Designing a nanobody against a GIY-YIG domain-containing protein

The target, a GIY-YIG domain-containing protein from Verrucomicrobiota (possibly one domain of it): MASVYILQGTTGRYYIGCTEDIEKRVTRHNSGMVHSTKRIGLPVSLIAYCNVEDMAKARTLEAKLKSWKNSKKALQCIRSFNP

The starting nanobody, numbered sequentially rather than by an antibody scheme: QVQLQESGGGLVQAGGSLRLSCAASGHTSNILAMGWFRQAPGKEREFVGAIALIGGITSYADSVKDRFTISRDNAKNTVYLEMNNLKPEDTAVYYCAAAETSRVTDAAMREADYWGQGTQVTVSS

Predicted structure:
Amino acid sequence: MASVYILQGTTGRYYIGCTEDIEKRVTRHNSGMVHSTKRIGLPVSLIAYCNVEDMAKARTLEAKLKSWKNSKKALQCIRSFNP
Amino acid sequence: QVQLQESGGGLVQAGGSLRLSCAASGHTSNILAMGWFRQAPGKEREFVGAIALIGGITSYADSVKDRFTISRDNAKNTVYLEMNNLKPEDTAVYYCAAAETSRVTDAAMREADYWGQGTQVTVSS
Repeated sequence: MASVYILQGTTGRYYIGCTEDIEKRVTRHNSGMVHSTKRIGLPVSLIAYCNVEDMAKARTLEAKLKSWKNSKKALQCIRSFNP
Repeated sequence: QVQLQESGGGLVQAGGSLRLSCAASGHTSNILAMGWFRQAPGKEREFVGAIALIGGITSYADSVKDRFTISRDNAKNTVYLEMNNLKPEDTAVYYCAAAETSRVTDAAMREADYWGQGTQVTVSS
């Protein structure tokens, strides 16, 4: 079980990532120990996530979402996995 | 849509305890925070506390933070408010709120997308 997720920081900017443990990953992002989320402003808010079969699929979906360079489209896509 | 159903309210003596539950049903997969507000007659709705459903971060109003505990059971789409050492000033209708963001501040939860009908808690002296 893996997850693809989107965070929003205090700057209003978004961050897309993937993980095997969404609970630990969200906690780590808010601790300030992840360089990529410092730039979007702490604390960050999880605004969507979806579960996928494994990390290989999660990395593939993450890359696809990032390739769109469109956070609203990425958010809509992630939310469509959650009926 | 999401429906929220509170339970566990009632009459209790001062110093006593109650546990409220809020079960979410419907299209719940985008709900990322849940929490509680309360409203006494003639007063404005007051933030009690909230929990992020992922990560488990909690926030409480100062008036309750040593006495109330919010917990979650994500498998049941349910959050709980455990109220200890209850006082007459805790008498109110308690409302559950659910939001599509994980921010658990008073301001963020006040803008929650979904609200329950409320459950009465009455604390007698």

Every structure and every effect on binding described here comes from computation, not experiment.

1. Problem: The template, meaning the best design so far, is initially the starting nanobody. Its CDR2 residue G55 makes a backbone hydrogen bond to target E23, G56 has no lasting contact, and R103 in CDR3 grazes target S45. Do the swaps G55K, G56L and R103Y together hurt or help predicted binding? Solution: They hurt, and the template stays. The mutant cannot be placed reliably on the target. Replacing two flexible glycines may strain or crowd CDR2, but no single swap can be blamed.

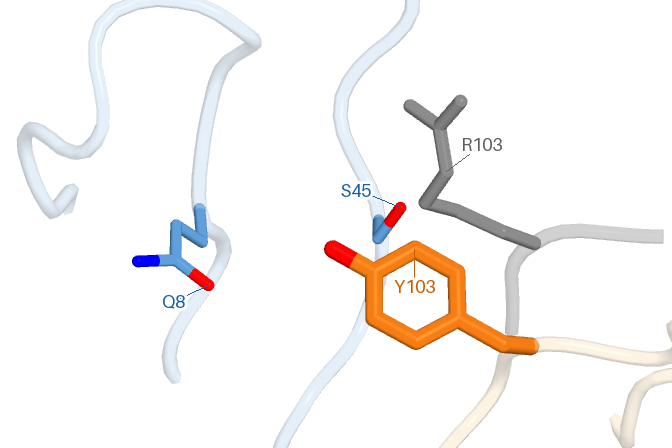
R103Y near target Q8 and S45, with the old side chain gray, the new one orange and target residues blue. These views use one predicted model apiece and draw its polar contacts as dashes; the description keeps to bonds found in a majority of the models.

2. Problem: Binder L32 in CDR1 rests against the target's strand residues L46, I47 and Y49. Binder I54 in CDR2 touches L46, Y49 and the helix residues I22, E23 and V26, while G56 is free. Are L32Y, I54V and G56V together expected to enhance or reduce affinity? Solution: Expected to reduce it, so all are dropped. No dependable binding position emerges. A bulkier residue at 32 and a shorter one at 54 may fit this hydrophobic patch poorly, though G56V could also contribute.

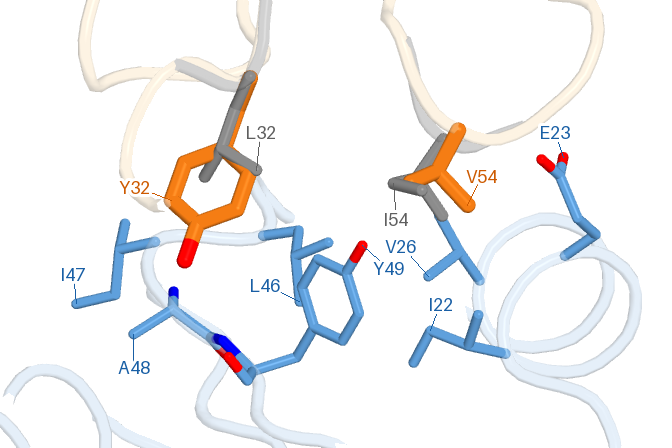
I54V and L32Y, laid onto the template's pose, near target I22, V26, L46, I47 and Y49.

3. Problem: Binder S102 in CDR3 lies against target L46 and hydrogen-bonds to its backbone. Is S102L predicted to disrupt association? Solution: Yes, and the template is unchanged. The mutant's placement is uncertain. Leucine has no hydroxyl to offer, and its bulk probably keeps the loop from approaching the target's strand.

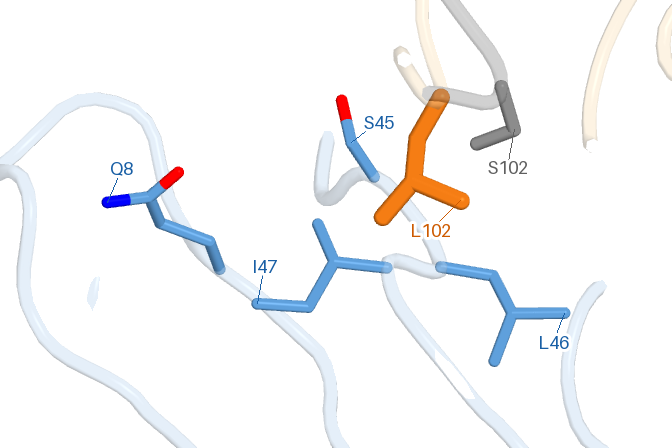
S102L, laid onto the template's pose, beside target S45, L46 and I47.

4. Problem: Take the same binder serine, bonded to the backbone of target L46. Say whether S102G hurts or helps predicted binding. Solution: It helps, and this mutant becomes the template. G102 hydrogen-bonds to L46 backbone to backbone. Binder R103 now lies against target I47, binder I57 reaches target N30, and binder N30 replaces S29 in nestling against target N82. Having no side chain likely lets CDR3 settle close to the strand, so room seems to matter more here than a hydroxyl.

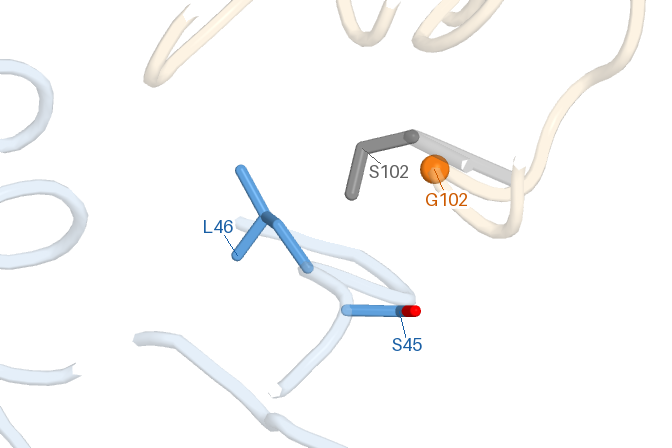
S102G beside target S45 and L46.

5. Problem: In the new template, binder I54 touches target I22, V26 and L46. Binder I57, also in CDR2, touches target N30, and T101 in CDR3 skims target L46, I47 and R79. Are I54S, I57D and T101E together expected to enhance or reduce affinity? Solution: Expected to reduce it greatly, and none is kept. The complex cannot be modelled with confidence. Plausibly, serine leaves hydrophobic surface uncovered and the new acids are costly to pull out of water, but their effects cannot be separated.

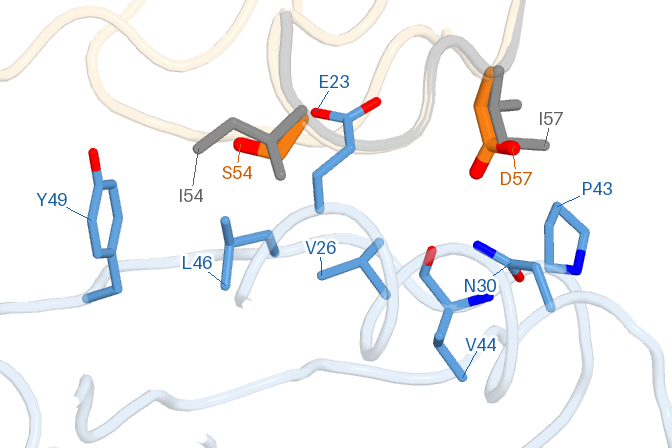
I54S and I57D, laid onto the template's pose, near target V26, N30, P43 and L46.

6. Problem: Binder L32 sits against target L46, I47 and Y49. Is L32M predicted to disrupt association? Solution: Yes, severely, so leucine stays. M32 still meets L46 and Y49 but loses I47, and binder N30 loses a hydrogen bond to the backbone of target N82. Both side chains are hydrophobic, so shape probably matters: branched leucine may seat CDR1 in a way that slender, flexible methionine does not.

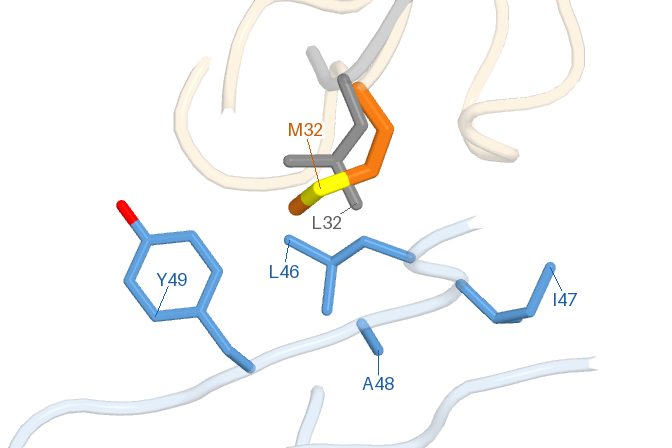
L32M against target L46, I47, A48 and Y49.

7. Problem: Binder G55 uses its backbone to hydrogen-bond with E23 on a target helix. Say whether G55L hurts or helps predicted binding. Solution: It hurts badly, and the template stands. No convincing bound arrangement is found. There may be no space for a side chain against the helix, or the loop may need backbone angles that glycine adopts most easily.

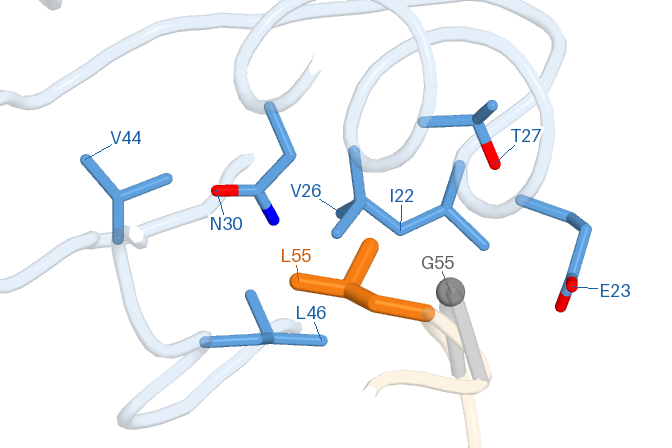
G55L, laid onto the template's pose, near target E23, V26, T27 and N30.

8. Problem: Consider binder G55 and its bond to target E23 again. Is G55D expected to be affinity-enhancing or affinity-reducing? Solution: Expected to be strongly reducing, so glycine remains. The mutant's position on the target is unresolved. Aspartate could repel E23, but neutral leucine also does poorly, making the loss of glycine's small size or flexibility the simpler explanation.

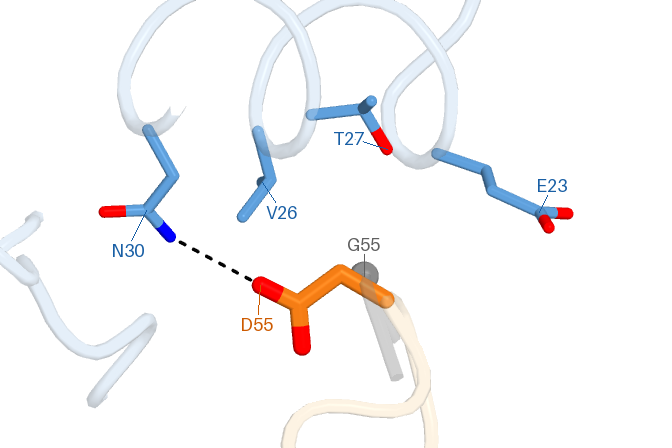
G55D near target E23, V26, T27 and N30.

9. Problem: Binder I54 fits against target I22, V26 and L46, bridging helix and strand. Is I54H predicted to disrupt association? Solution: Yes, and the swap is discarded. H54 keeps I22 and L46 but gives up V26, and the bond from binder N30 to the backbone of target N82 disappears. A flat, polar ring probably matches this aliphatic surface less well than isoleucine does.

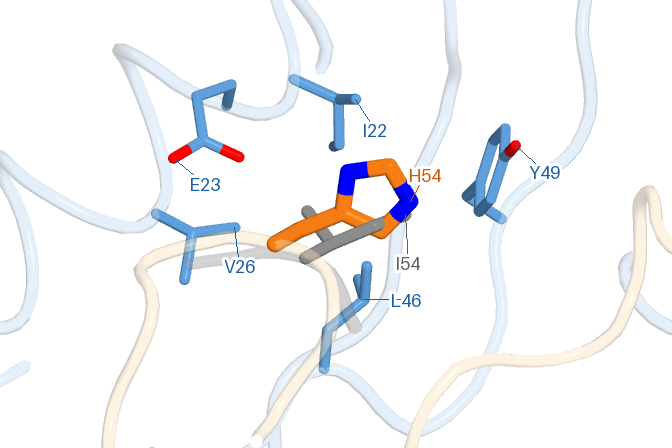
I54H among target I22, E23, V26, L46 and Y49.

10. Problem: Binder L32 covers target L46, I47 and Y49, G55 bonds to target E23, and I57 leans on target N30. Say whether L32Q, G55R and I57S together hurt or help predicted binding. Solution: They hurt a great deal, and the template holds. The mutant has no trustworthy placement. Arginine might seem a natural partner for E23, but it displaces a glycine that appears sensitive, while the other swaps remove hydrophobic side chains. Any of these could be responsible.

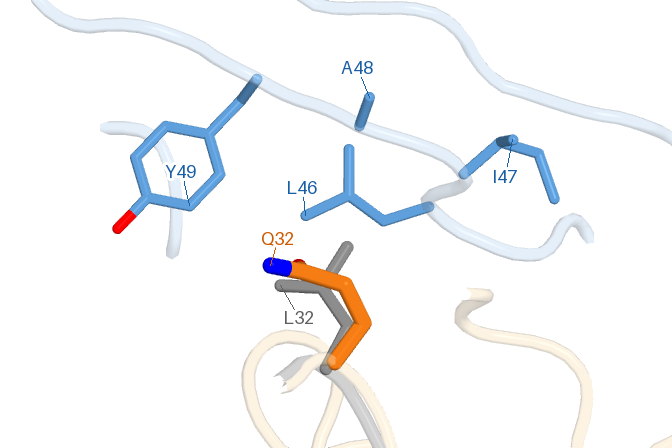
L32Q, laid onto the template's pose, near target L46, I47, A48 and Y49.

11. Problem: In CDR1, binder S29 brushes N82 and P83 at the target's C-terminus, and binder N30 lies against N82 and hydrogen-bonds to its backbone. Binder I57 touches target N30. Are S29R, N30R and I57M together expected to enhance or reduce affinity? Solution: Expected to enhance it, and all three enter the template. R29 only grazes N82, but R30 lies along target R79 and N82 and bonds to both backbones. M57 keeps target N30 and adds P43. Longer reach probably helps, with arginine supplying hydrogen-bond donors to backbone carbonyls, although the credit belongs to the set.

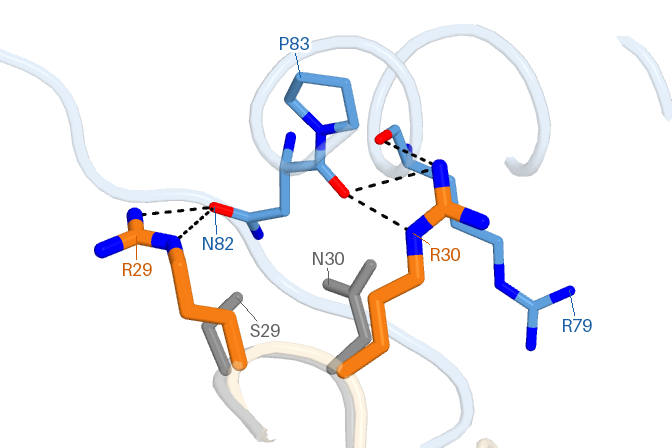
N30R and S29R beside target R79, N82 and P83.

12. Problem: Binder R103 rests on the target's strand at S45 and I47. Is R103N predicted to disrupt association? Solution: No, association is predicted to be promoted, and this mutant is the new template. N103 makes only slight contact with S45, so the contacts do not explain the gain. Perhaps holding a long, charged side chain here costs more than it returns.

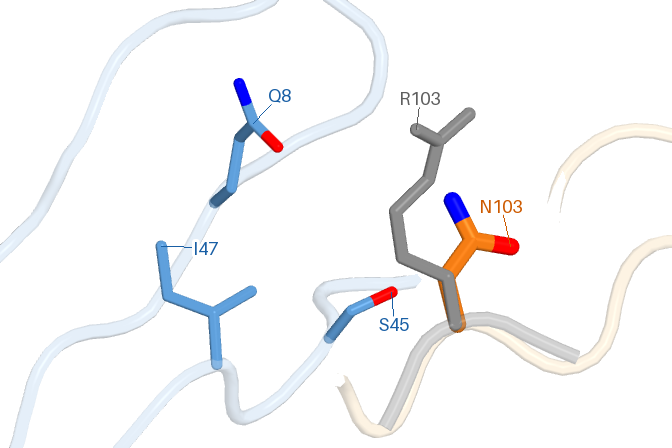
R103N near target Q8, S45 and I47.

13. Problem: Binder R30 bonds to the backbones of target R79 and N82, M57 touches target N30 and P43, and E100 in CDR3 makes a backbone hydrogen bond to target R79. Say whether R30Y, M57A and E100Y together hurt or help predicted binding. Solution: They hurt considerably, and none is carried forward. Y30 retains contact with N82 but loses the hydrogen bonds, A57 no longer holds onto the target, and Y100 merely skims I47 and R79. These losses probably add up, in unknown shares.

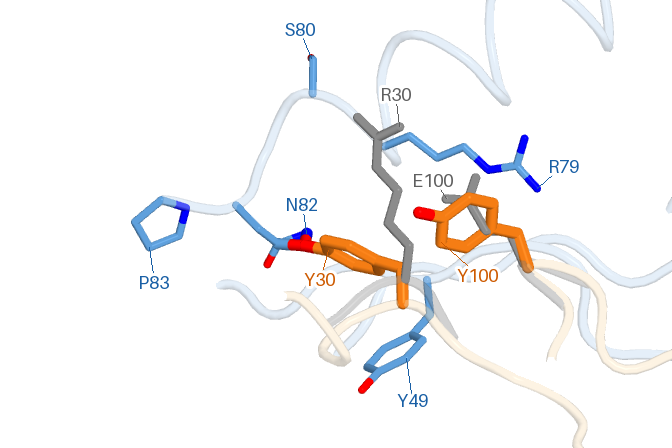
R30Y and E100Y near target Y49, R79, S80, N82 and P83.

14. Problem: Binder E100 bonds through its backbone to target R79. Is E100H expected to be affinity-enhancing or affinity-reducing? Solution: Expected to be neither, so the template keeps E100. H100 lightly touches I47 and R79, without the hydrogen bond. Neither that bond nor the negative charge seems essential, which hints that the previous mutant suffers from its other swaps or from tyrosine in particular.

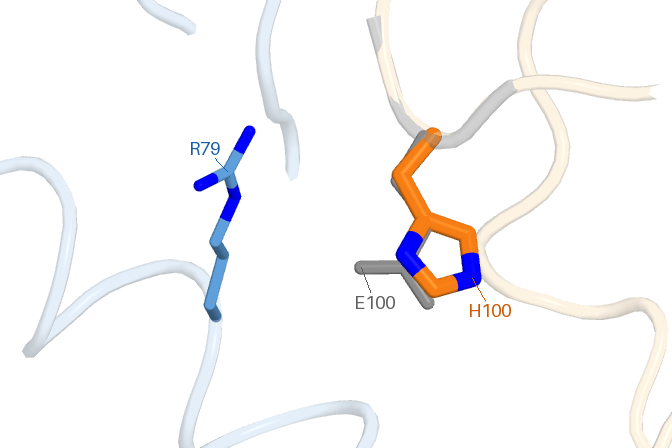
E100H beside target R79.

15. Problem: Binder G102 pairs its backbone with that of target L46. Is G102Q predicted to disrupt association? Solution: Yes, severely, and glycine is retained. No reliable complex results. Polar glutamine and hydrophobic leucine both do poorly here, and glycine outperforms even small serine, suggesting that size is the deciding factor.

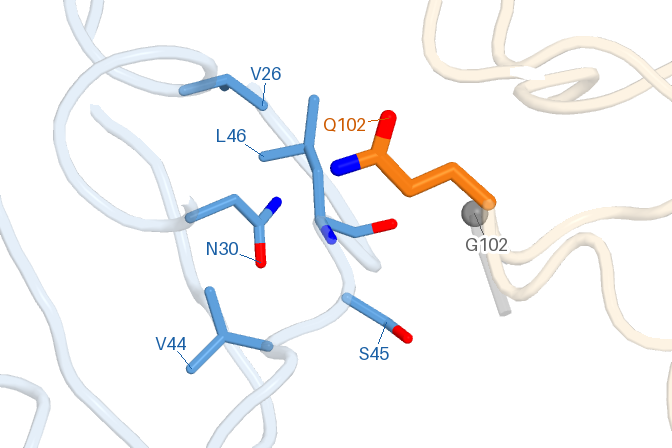
G102Q near target V26, N30, V44, S45 and L46.

16. Problem: Binder T105 in CDR3 has no consistent contact with the target. Say whether T105S hurts or helps predicted binding. Solution: Neither, and the template keeps threonine. S105 also stays clear of the target, so removing a methyl group probably changes little at the interface.

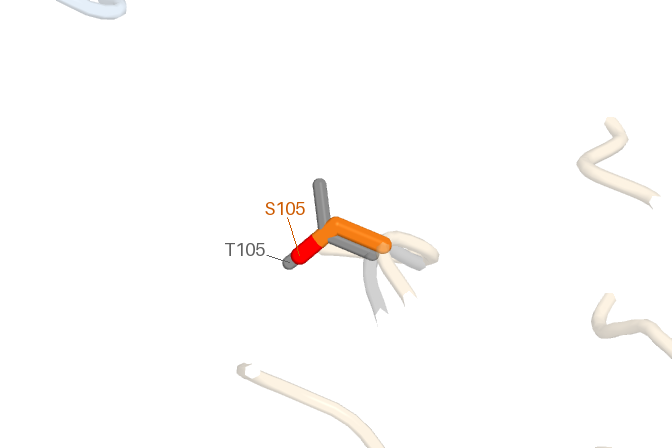
T105S, with no target residue close enough to draw.

The best design overall is mutant 12, which carries S29R, N30R, I57M, S102G and R103N. Its interface is modelled with confidence, and its predicted binding is far better than the starting nanobody's.

Its sequence: QVQLQESGGGLVQAGGSLRLSCAASGHTRRILAMGWFRQAPGKEREFVGAIALIGGMTSYADSVKDRFTISRDNAKNTVYLEMNNLKPEDTAVYYCAAAETGNVTDAAMREADYWGQGTQVTVSS

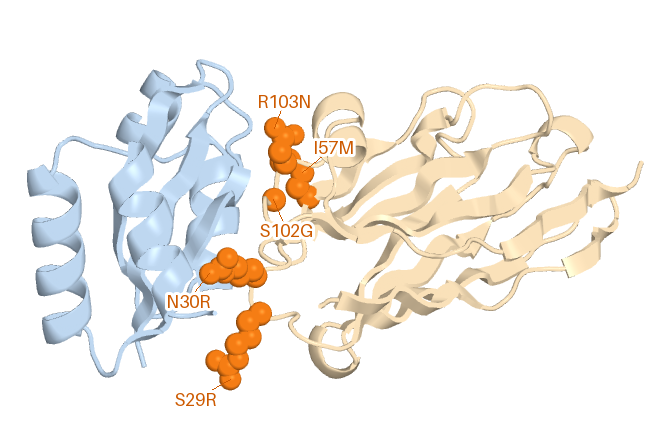
The final complex, with the target pale blue, the binder pale orange and side chains that differ from the start as orange spheres.

The predictions favor a binder that covers the target's hydrophobic patch with branched aliphatic side chains: L32 against target L46, I47 and Y49, and I54 against target I22, V26 and L46. They also favor glycine where the binder's backbone comes close, with G55 bonding to target E23 and G102 to target L46. Binder T101 adds contact with target I47, and framework R72, never varied, forms a salt bridge with target E23.

Around that core, the models prefer long side chains, supported only as a group: binder R30 bonding to the backbones of target R79 and N82, R29 resting on target N82, and M57 reaching target N30 and P43. At binder position 103 they prefer asparagine to arginine, while 100 tolerates histidine and 105 tolerates serine. They argue against adding side chains at 55 or 102, and against trading the branched hydrophobic residues at 32 and 54 for polar or differently shaped ones.